# A nanobody against COMM domain-containing protein 1, edit by edit

The target is COMM domain-containing protein 1 from the social amoeba Dictyostelium discoideum. The site combines helices bearing hydrophobic side chains and lysines with loops that carry acidic residues.

Target sequence: MDQPKYFSSLLGFLLKKEYEKDEDCKSLETLKEMVFSEQDDVTLELIEFTYNKCFEIIQKASYSDMQISTFENIVKESDFTTVQQECLNKFWKVNKKKIHEIIYKTTRFNNSLQKISWRIDVKTKSKEISEINEPVSIVELKLKNTNTNNNNNNKNDLIRFEMDKNQLEETLQQINSIQKHLQAKSL

Starting binder, a 116-residue nanobody: QLQLVESGGGLVQAGGSMRLSCAASGTNTVYSMGWHRQAPGKQRELVAKIFKDIIIIDDSVKGRFTISRDNTKNTVYLQMNSLKVEDTAVYYCAARLLSNGGRQYWGQGTQVTVSS

The structures and binding outcomes here all come from computation, not measurement. Numbering runs sequentially along each chain, without an antibody scheme. Each step edits the best binder so far, the incumbent, and is compared with it. The edits fall in the binder's three variable loops, CDR1, CDR2 and CDR3.

## Around target Asp24 and Met34

Would the binder bind better or worse after Lys52His? Worse, according to the prediction. Binder Lys52, in CDR2, rests against target Lys16 and Asp24 and forms salt bridges with target Asp22 and Asp24. Histidine keeps the packing but replaces both bridges with a hydrogen bond to Asp24, and binder Arg96 loses its hydrogen bond to target Ser37. A short, mostly neutral side chain probably suits this acidic loop less well. The starting design stays.

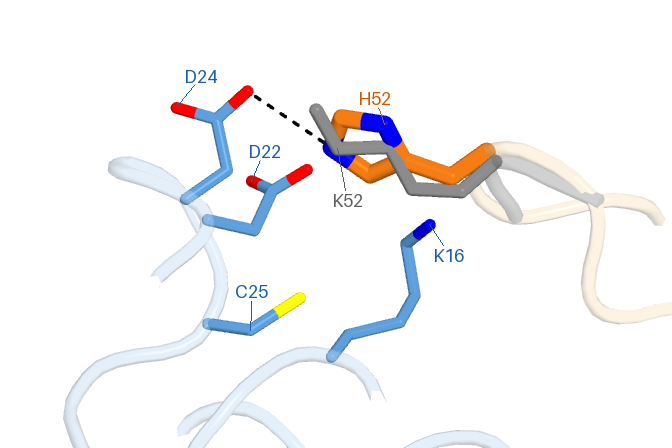
Lys52His with the old side chain in gray, the new one in orange, and target Lys16, Asp22, Asp24 and Cys25 in blue. Dashes in these pictures mark polar contacts in a single prediction; the text goes by what most predictions agree on, which may be fewer bonds.

Is Leu98Arg a gain, a loss or neutral for binding? It is predicted to be neutral. Binder Leu98, in CDR3, lies against target Met34, whereas arginine only grazes target Glu33 and Met34. Nearby, binder Ser99 and Asn100 pick up contacts with target Thr30 and Ser27, while binder Ser32 and Ile56 give some up. These shifts may cancel, and the edit is dropped.

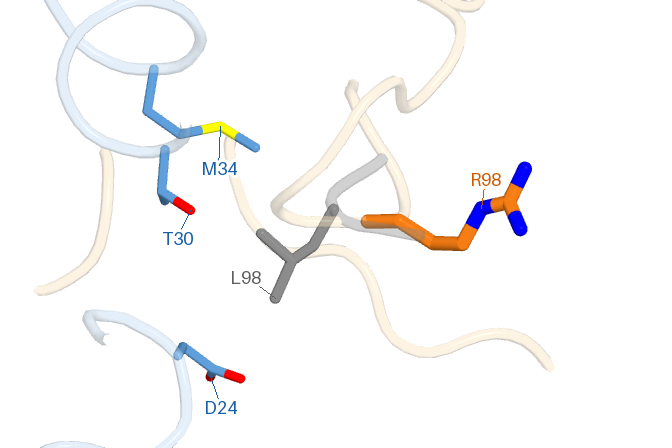
Leu98Arg beside target Asp24, Thr30 and Met34.

Does Tyr31Leu/Ser32Leu improve binding, or is it a liability? It improves predicted binding. In CDR1, binder Tyr31 has no lasting contact, but Leu31 settles against target Asp24 and Met34. Binder Leu32 touches Met34 as serine does, without serine's hydrogen bond to its backbone. The benefit could come from adding either leucine or from removing the bulky tyrosine. Both edits enter the incumbent.

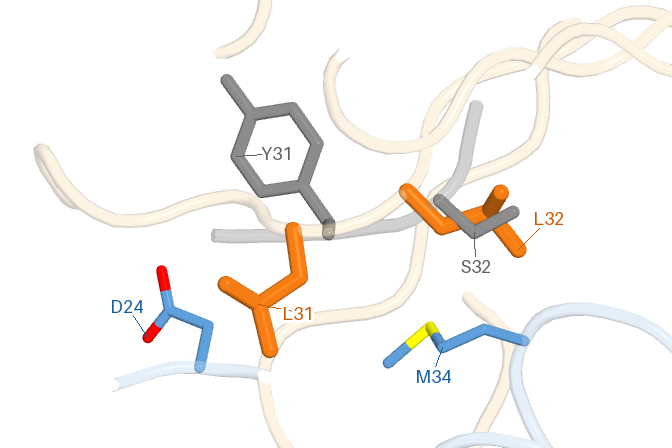
Tyr31Leu/Ser32Leu with target Asp24 and Met34.

## CDR2 and the target's N-terminal helix

Does Ile54Glu/Ile56Gln improve complementarity with the target? No, predicted binding is far worse. Binder Ile54 sits against target Ser9, Gly12, Phe13 and Lys16, and binder Ile56 against target Tyr6, Ser9 and Val35. The edited binder cannot be placed reliably, so its contacts are unknown. Burying charged and polar groups on this largely hydrophobic surface is probably costly, though neither edit can be blamed alone. Both isoleucines stay.

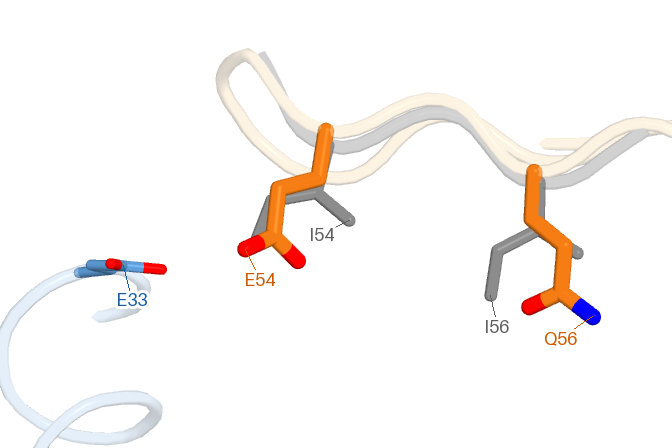
Ile54Glu/Ile56Gln, with the old binder laid onto the new pose and target Glu33 drawn.

## CDR3 and CDR1 beside target Met34

What happens to binding if we go with Leu98Arg now that CDR1 has changed? It improves slightly in the prediction. In this incumbent, binder Leu98 only brushes target Glu33 and Met34, so there is little packing to lose. Arginine forms a salt bridge with target Asp24 that is absent from its earlier appearance, which may explain why the same edit fares differently. Arg98 is carried forward.

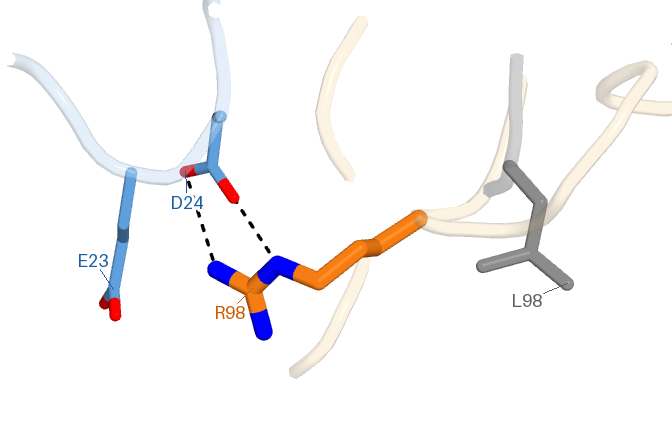
Leu98Arg with target Glu23 and Asp24.

Would the binder do better or worse after Leu32Ser/Gly102Ser? Slightly better, as modelled. Restoring serine at binder position 32 reduces the packing against target Met34 to a light touch. In CDR3, binder Ser102 skims target Glu33 just as glycine does. The contacts do not explain the gain, but both edits join the incumbent.

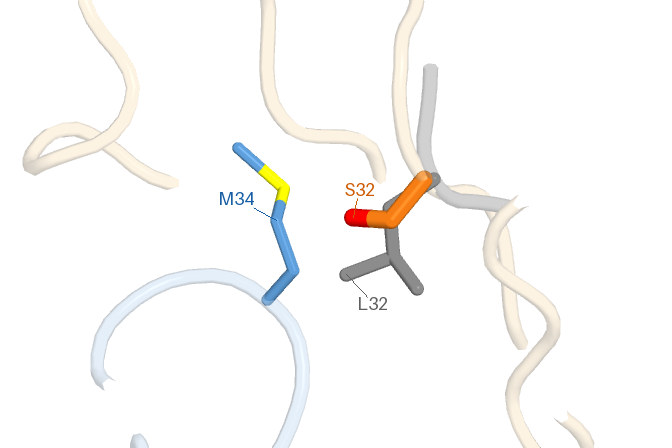
Leu32Ser next to target Met34.

## Along CDR2

Is Phe51Tyr/Ile54Asp a gain, a loss or neutral? It is a predicted loss. Binder Phe51 nestles among target Phe13, Cys25 and Met34. Tyrosine gives up Cys25 and adds a hydrogen bond to the backbone of target Asp24. At binder position 54, aspartate hydrogen-bonds to target Ser9 but loses isoleucine's contact with Phe13. The new polar bonds seem not to repay the lost hydrophobic packing, and the pair is set aside.

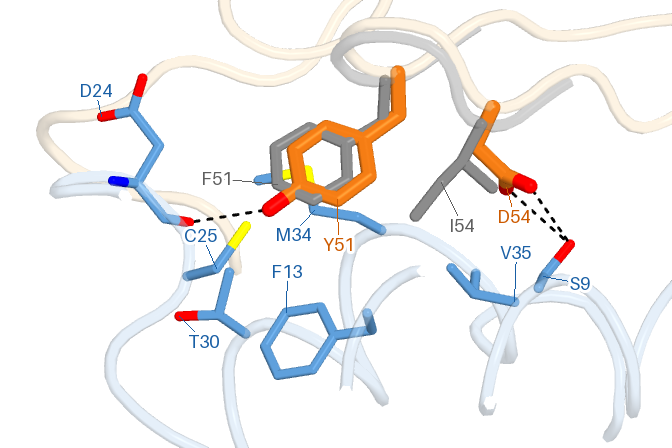
Phe51Tyr/Ile54Asp among target Ser9, Phe13, Asp24, Cys25, Thr30, Met34 and Val35.

Does Ile57Tyr/Ser102Asn help binding, or is it a liability? Neither; the computed effect is neutral. Binder residue 57 hydrogen-bonds to target Lys5 through its backbone, which tyrosine does as readily as isoleucine. Binder Asn102 remains peripheral, grazing target Glu29 as well as Glu33, while binder Arg96 loses its bond to the Glu33 backbone. The incumbent stands.

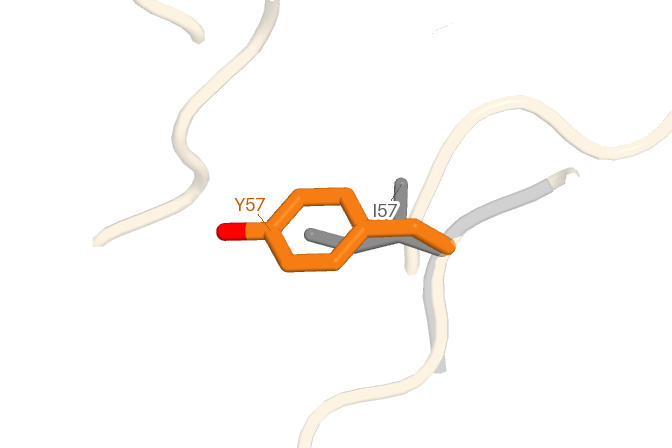
Ile57Tyr, with no target residue close enough to be drawn.

Does Ile57Gln improve the fit at the interface? No, binding is expected to be about the same. Glutamine preserves the backbone hydrogen bond to target Lys5. Swapping a hydrophobic side chain for a polar one probably matters little because the main chain makes the contact. The binder keeps Ile57.

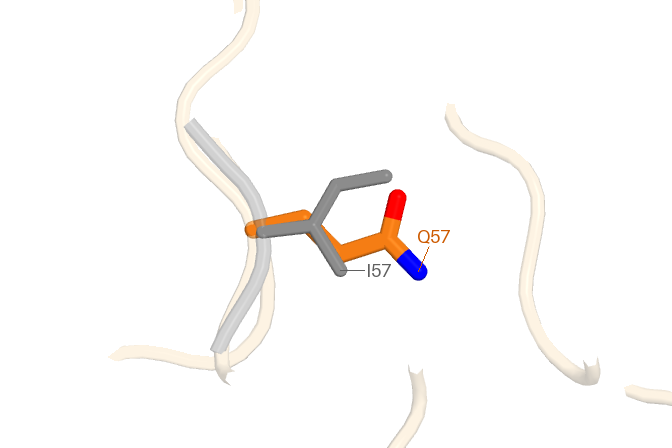
Ile57Gln, with no target residue near enough to show.

## Around the target's acidic loops

What happens to binding with Arg96His/Arg98Lys? It is predicted to get much weaker. Binder Arg96 lies on target Met34 and hydrogen-bonds to target Ser37 and the Glu33 backbone; histidine retains only the packing. Binder Lys98 keeps the salt bridge to target Asp24 and adds one to Glu23. Elsewhere, binder Lys49 and Ile57 lose hydrogen bonds to target Val35 and Lys5. Histidine's shorter reach is a plausible cause, although this step does not isolate it. Neither edit is kept.

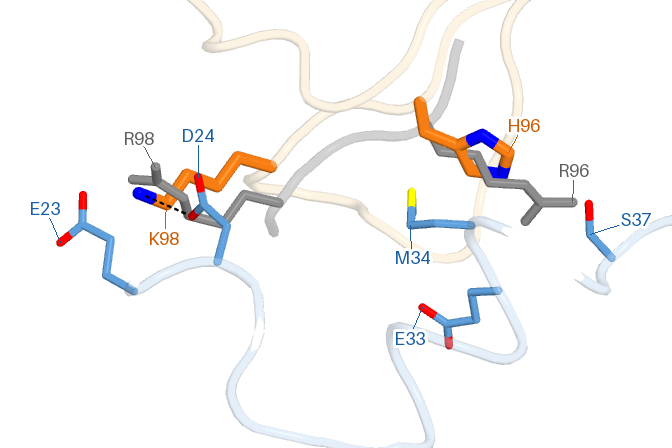
Arg96His/Arg98Lys with target Glu23, Asp24, Glu33, Met34 and Ser37.

Would binding be better or worse after Leu31His/Lys49His? Far worse, by prediction. Binder His31 touches target Asp24 and Met34 much as leucine does. Binder Lys49 hydrogen-bonds to target Ser37 and the backbones of Met34 and Val35, and forms a salt bridge with target Glu38. His49 holds only the bond to Met34. Losing that network looks like the larger problem, but a cost at position 31 cannot be excluded. The incumbent is unchanged.

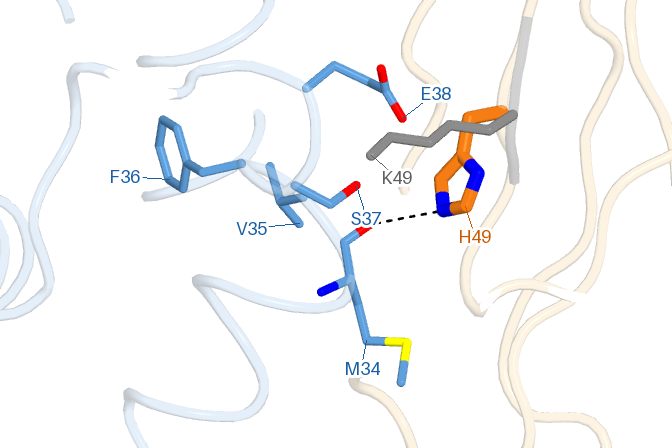
Lys49His beside target Met34, Val35, Phe36, Ser37 and Glu38.

Does Gly101Ile count as a gain, a loss or neutral? Neutral, as computed. Binder Gly101 hardly reaches target Glu33 and Met34, while isoleucine lies across target Glu29, Thr30, Glu33 and Met34. Binder Arg96 also gains a salt bridge to Glu33. The added contacts bring no clear benefit, perhaps because covering polar residues or restricting the loop has its own cost. Glycine stays.

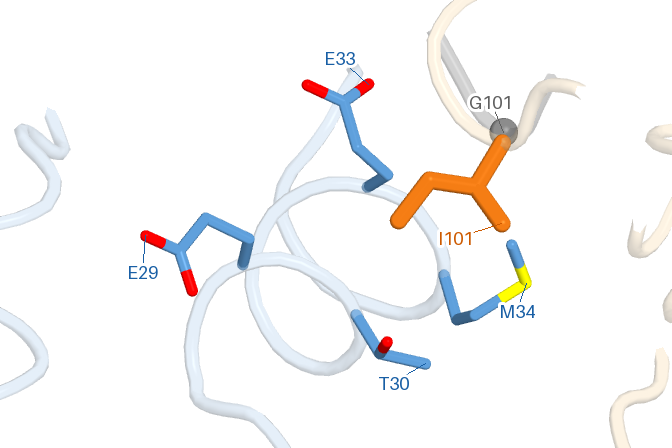
Gly101Ile with target Glu29, Thr30, Glu33 and Met34.

Does Leu31Lys/Lys52His improve binding, or is it a liability? It is a large predicted liability. Binder Lys31 keeps leucine's packing and adds a salt bridge to target Asp24, but binder His52 trades its bridges to target Asp22 and Asp24 for hydrogen bonds. Binder Arg98 also loses its bridge to Asp24, and binder Arg96 its bonds to target Glu33 and Ser37. Lys52His is unfavorable by itself in the starting design, so it probably contributes, while Lys31 may compete with Arg98. Both edits are dropped.

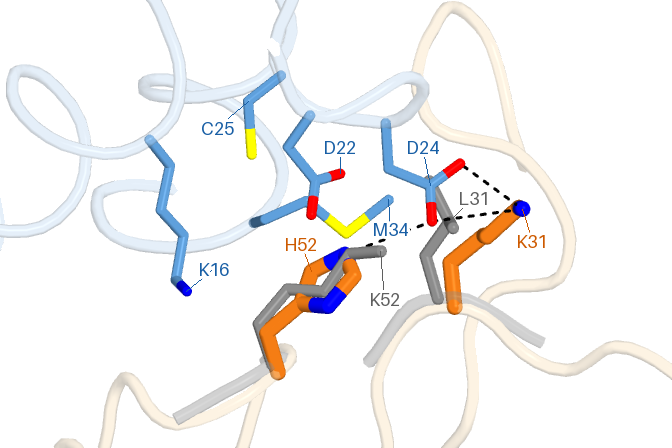
Leu31Lys/Lys52His with target Lys16, Asp22, Asp24, Cys25 and Met34.

Does Arg98Pro/Gly101Ile make the surfaces more complementary? No, modelled binding is essentially unchanged. Proline gives up the salt bridge to target Asp24 and finds no stable partner. Binder Ile101 again covers target Glu29, Thr30, Glu33 and Met34. Since Gly101Ile alone is also neutral, the bridge from binder Arg98 seems a modest contributor at most. The incumbent remains.

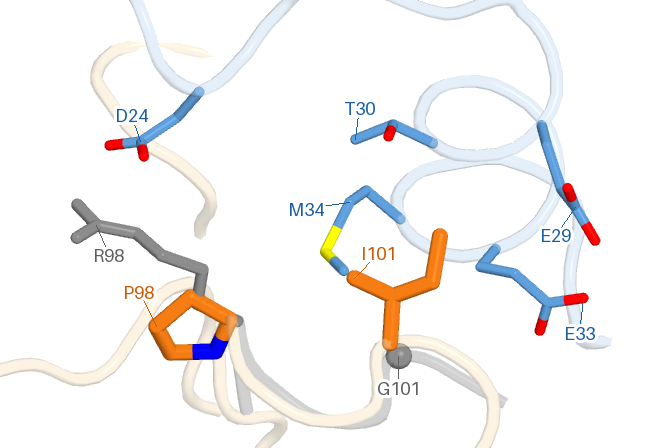
Arg98Pro/Gly101Ile with target Asp24, Glu29, Thr30, Glu33 and Met34.

## CDR1 and the end of CDR2

What happens if we go with Leu31Gly? Very little; predicted binding is roughly unchanged. Glycine loses leucine's packing against target Asp24 and only skims Met34. Meanwhile binder Ser32 closes on Met34, and binder Phe51 gains contact with target Thr30 and Val35. The neighbors may compensate, or the earlier CDR1 gain may owe more to removing tyrosine than to adding leucine. The binder keeps Leu31.

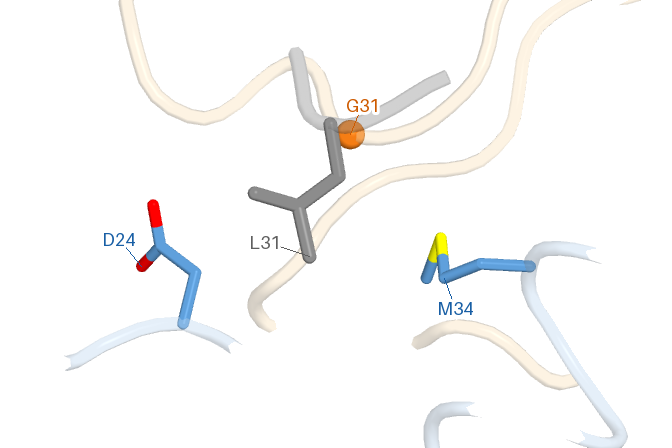
Leu31Gly near target Asp24 and Met34.

Would the binder bind better or worse after Ile57Tyr alone? Neither; it is expected to be similar. The backbone hydrogen bond to target Lys5 survives again, and binder Ile54 and Ile56 add contacts with target Gly12 and Ser9. This supports the idea that the side chain at binder position 57 matters little. The edit is not retained.

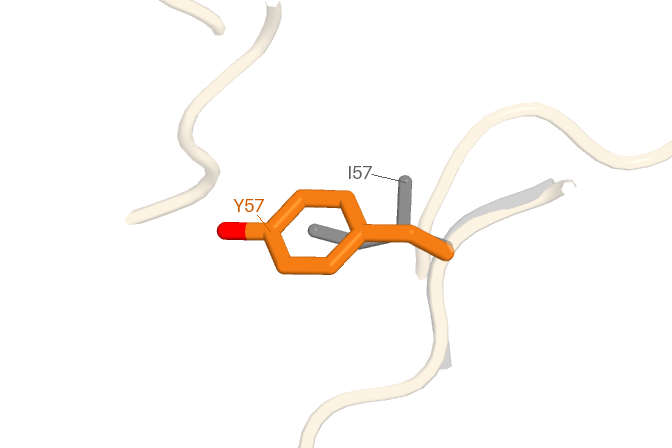
Ile57Tyr on its own, with no target residue close enough to appear.

## What this target wants from a binder

The best design overall carries Tyr31Leu/Leu98Arg/Gly102Ser, with position 32 back at its original serine. It is predicted to bind far better than the start, and its interface is modelled with confidence.

Final sequence: QLQLVESGGGLVQAGGSMRLSCAASGTNTVLSMGWHRQAPGKQRELVAKIFKDIIIIDDSVKGRFTISRDNTKNTVYLQMNSLKVEDTAVYYCAARLRSNGSRQYWGQGTQVTVSS

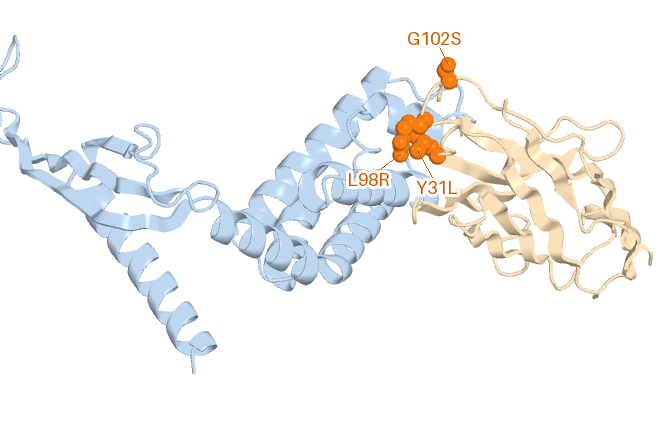
The whole final complex, with the target in pale blue, the binder in pale orange and the side chains that differ from the start as orange spheres.

The predictions favor a hydrophobic center in CDR2. Binder Phe51, Ile54 and Ile56 together cover target Tyr6, Phe13, Cys25, Met34 and Val35. Around that center they favor long, positively charged side chains: binder Lys52 for target Asp22 and Asp24, and binder Lys49 and Arg96 for the target stretch from Glu33 to Glu38. Binder Asp53 and Asp59 pair with target Lys16 and Lys5, though no step tests them.

The periphery looks more forgiving. Binder position 31 accepts leucine or glycine, position 57 tolerates aromatic and polar side chains, and extra bulk at 101 brings no computed gain. Arginine at 98 offers a small benefit that depends on its surroundings.

The predictions argue against shortening binder Lys49, Lys52 or Arg96 to histidine, and against putting acidic or polar groups into the hydrophobic center. Among those warnings, only Lys52His is tested alone; the others rest on paired edits.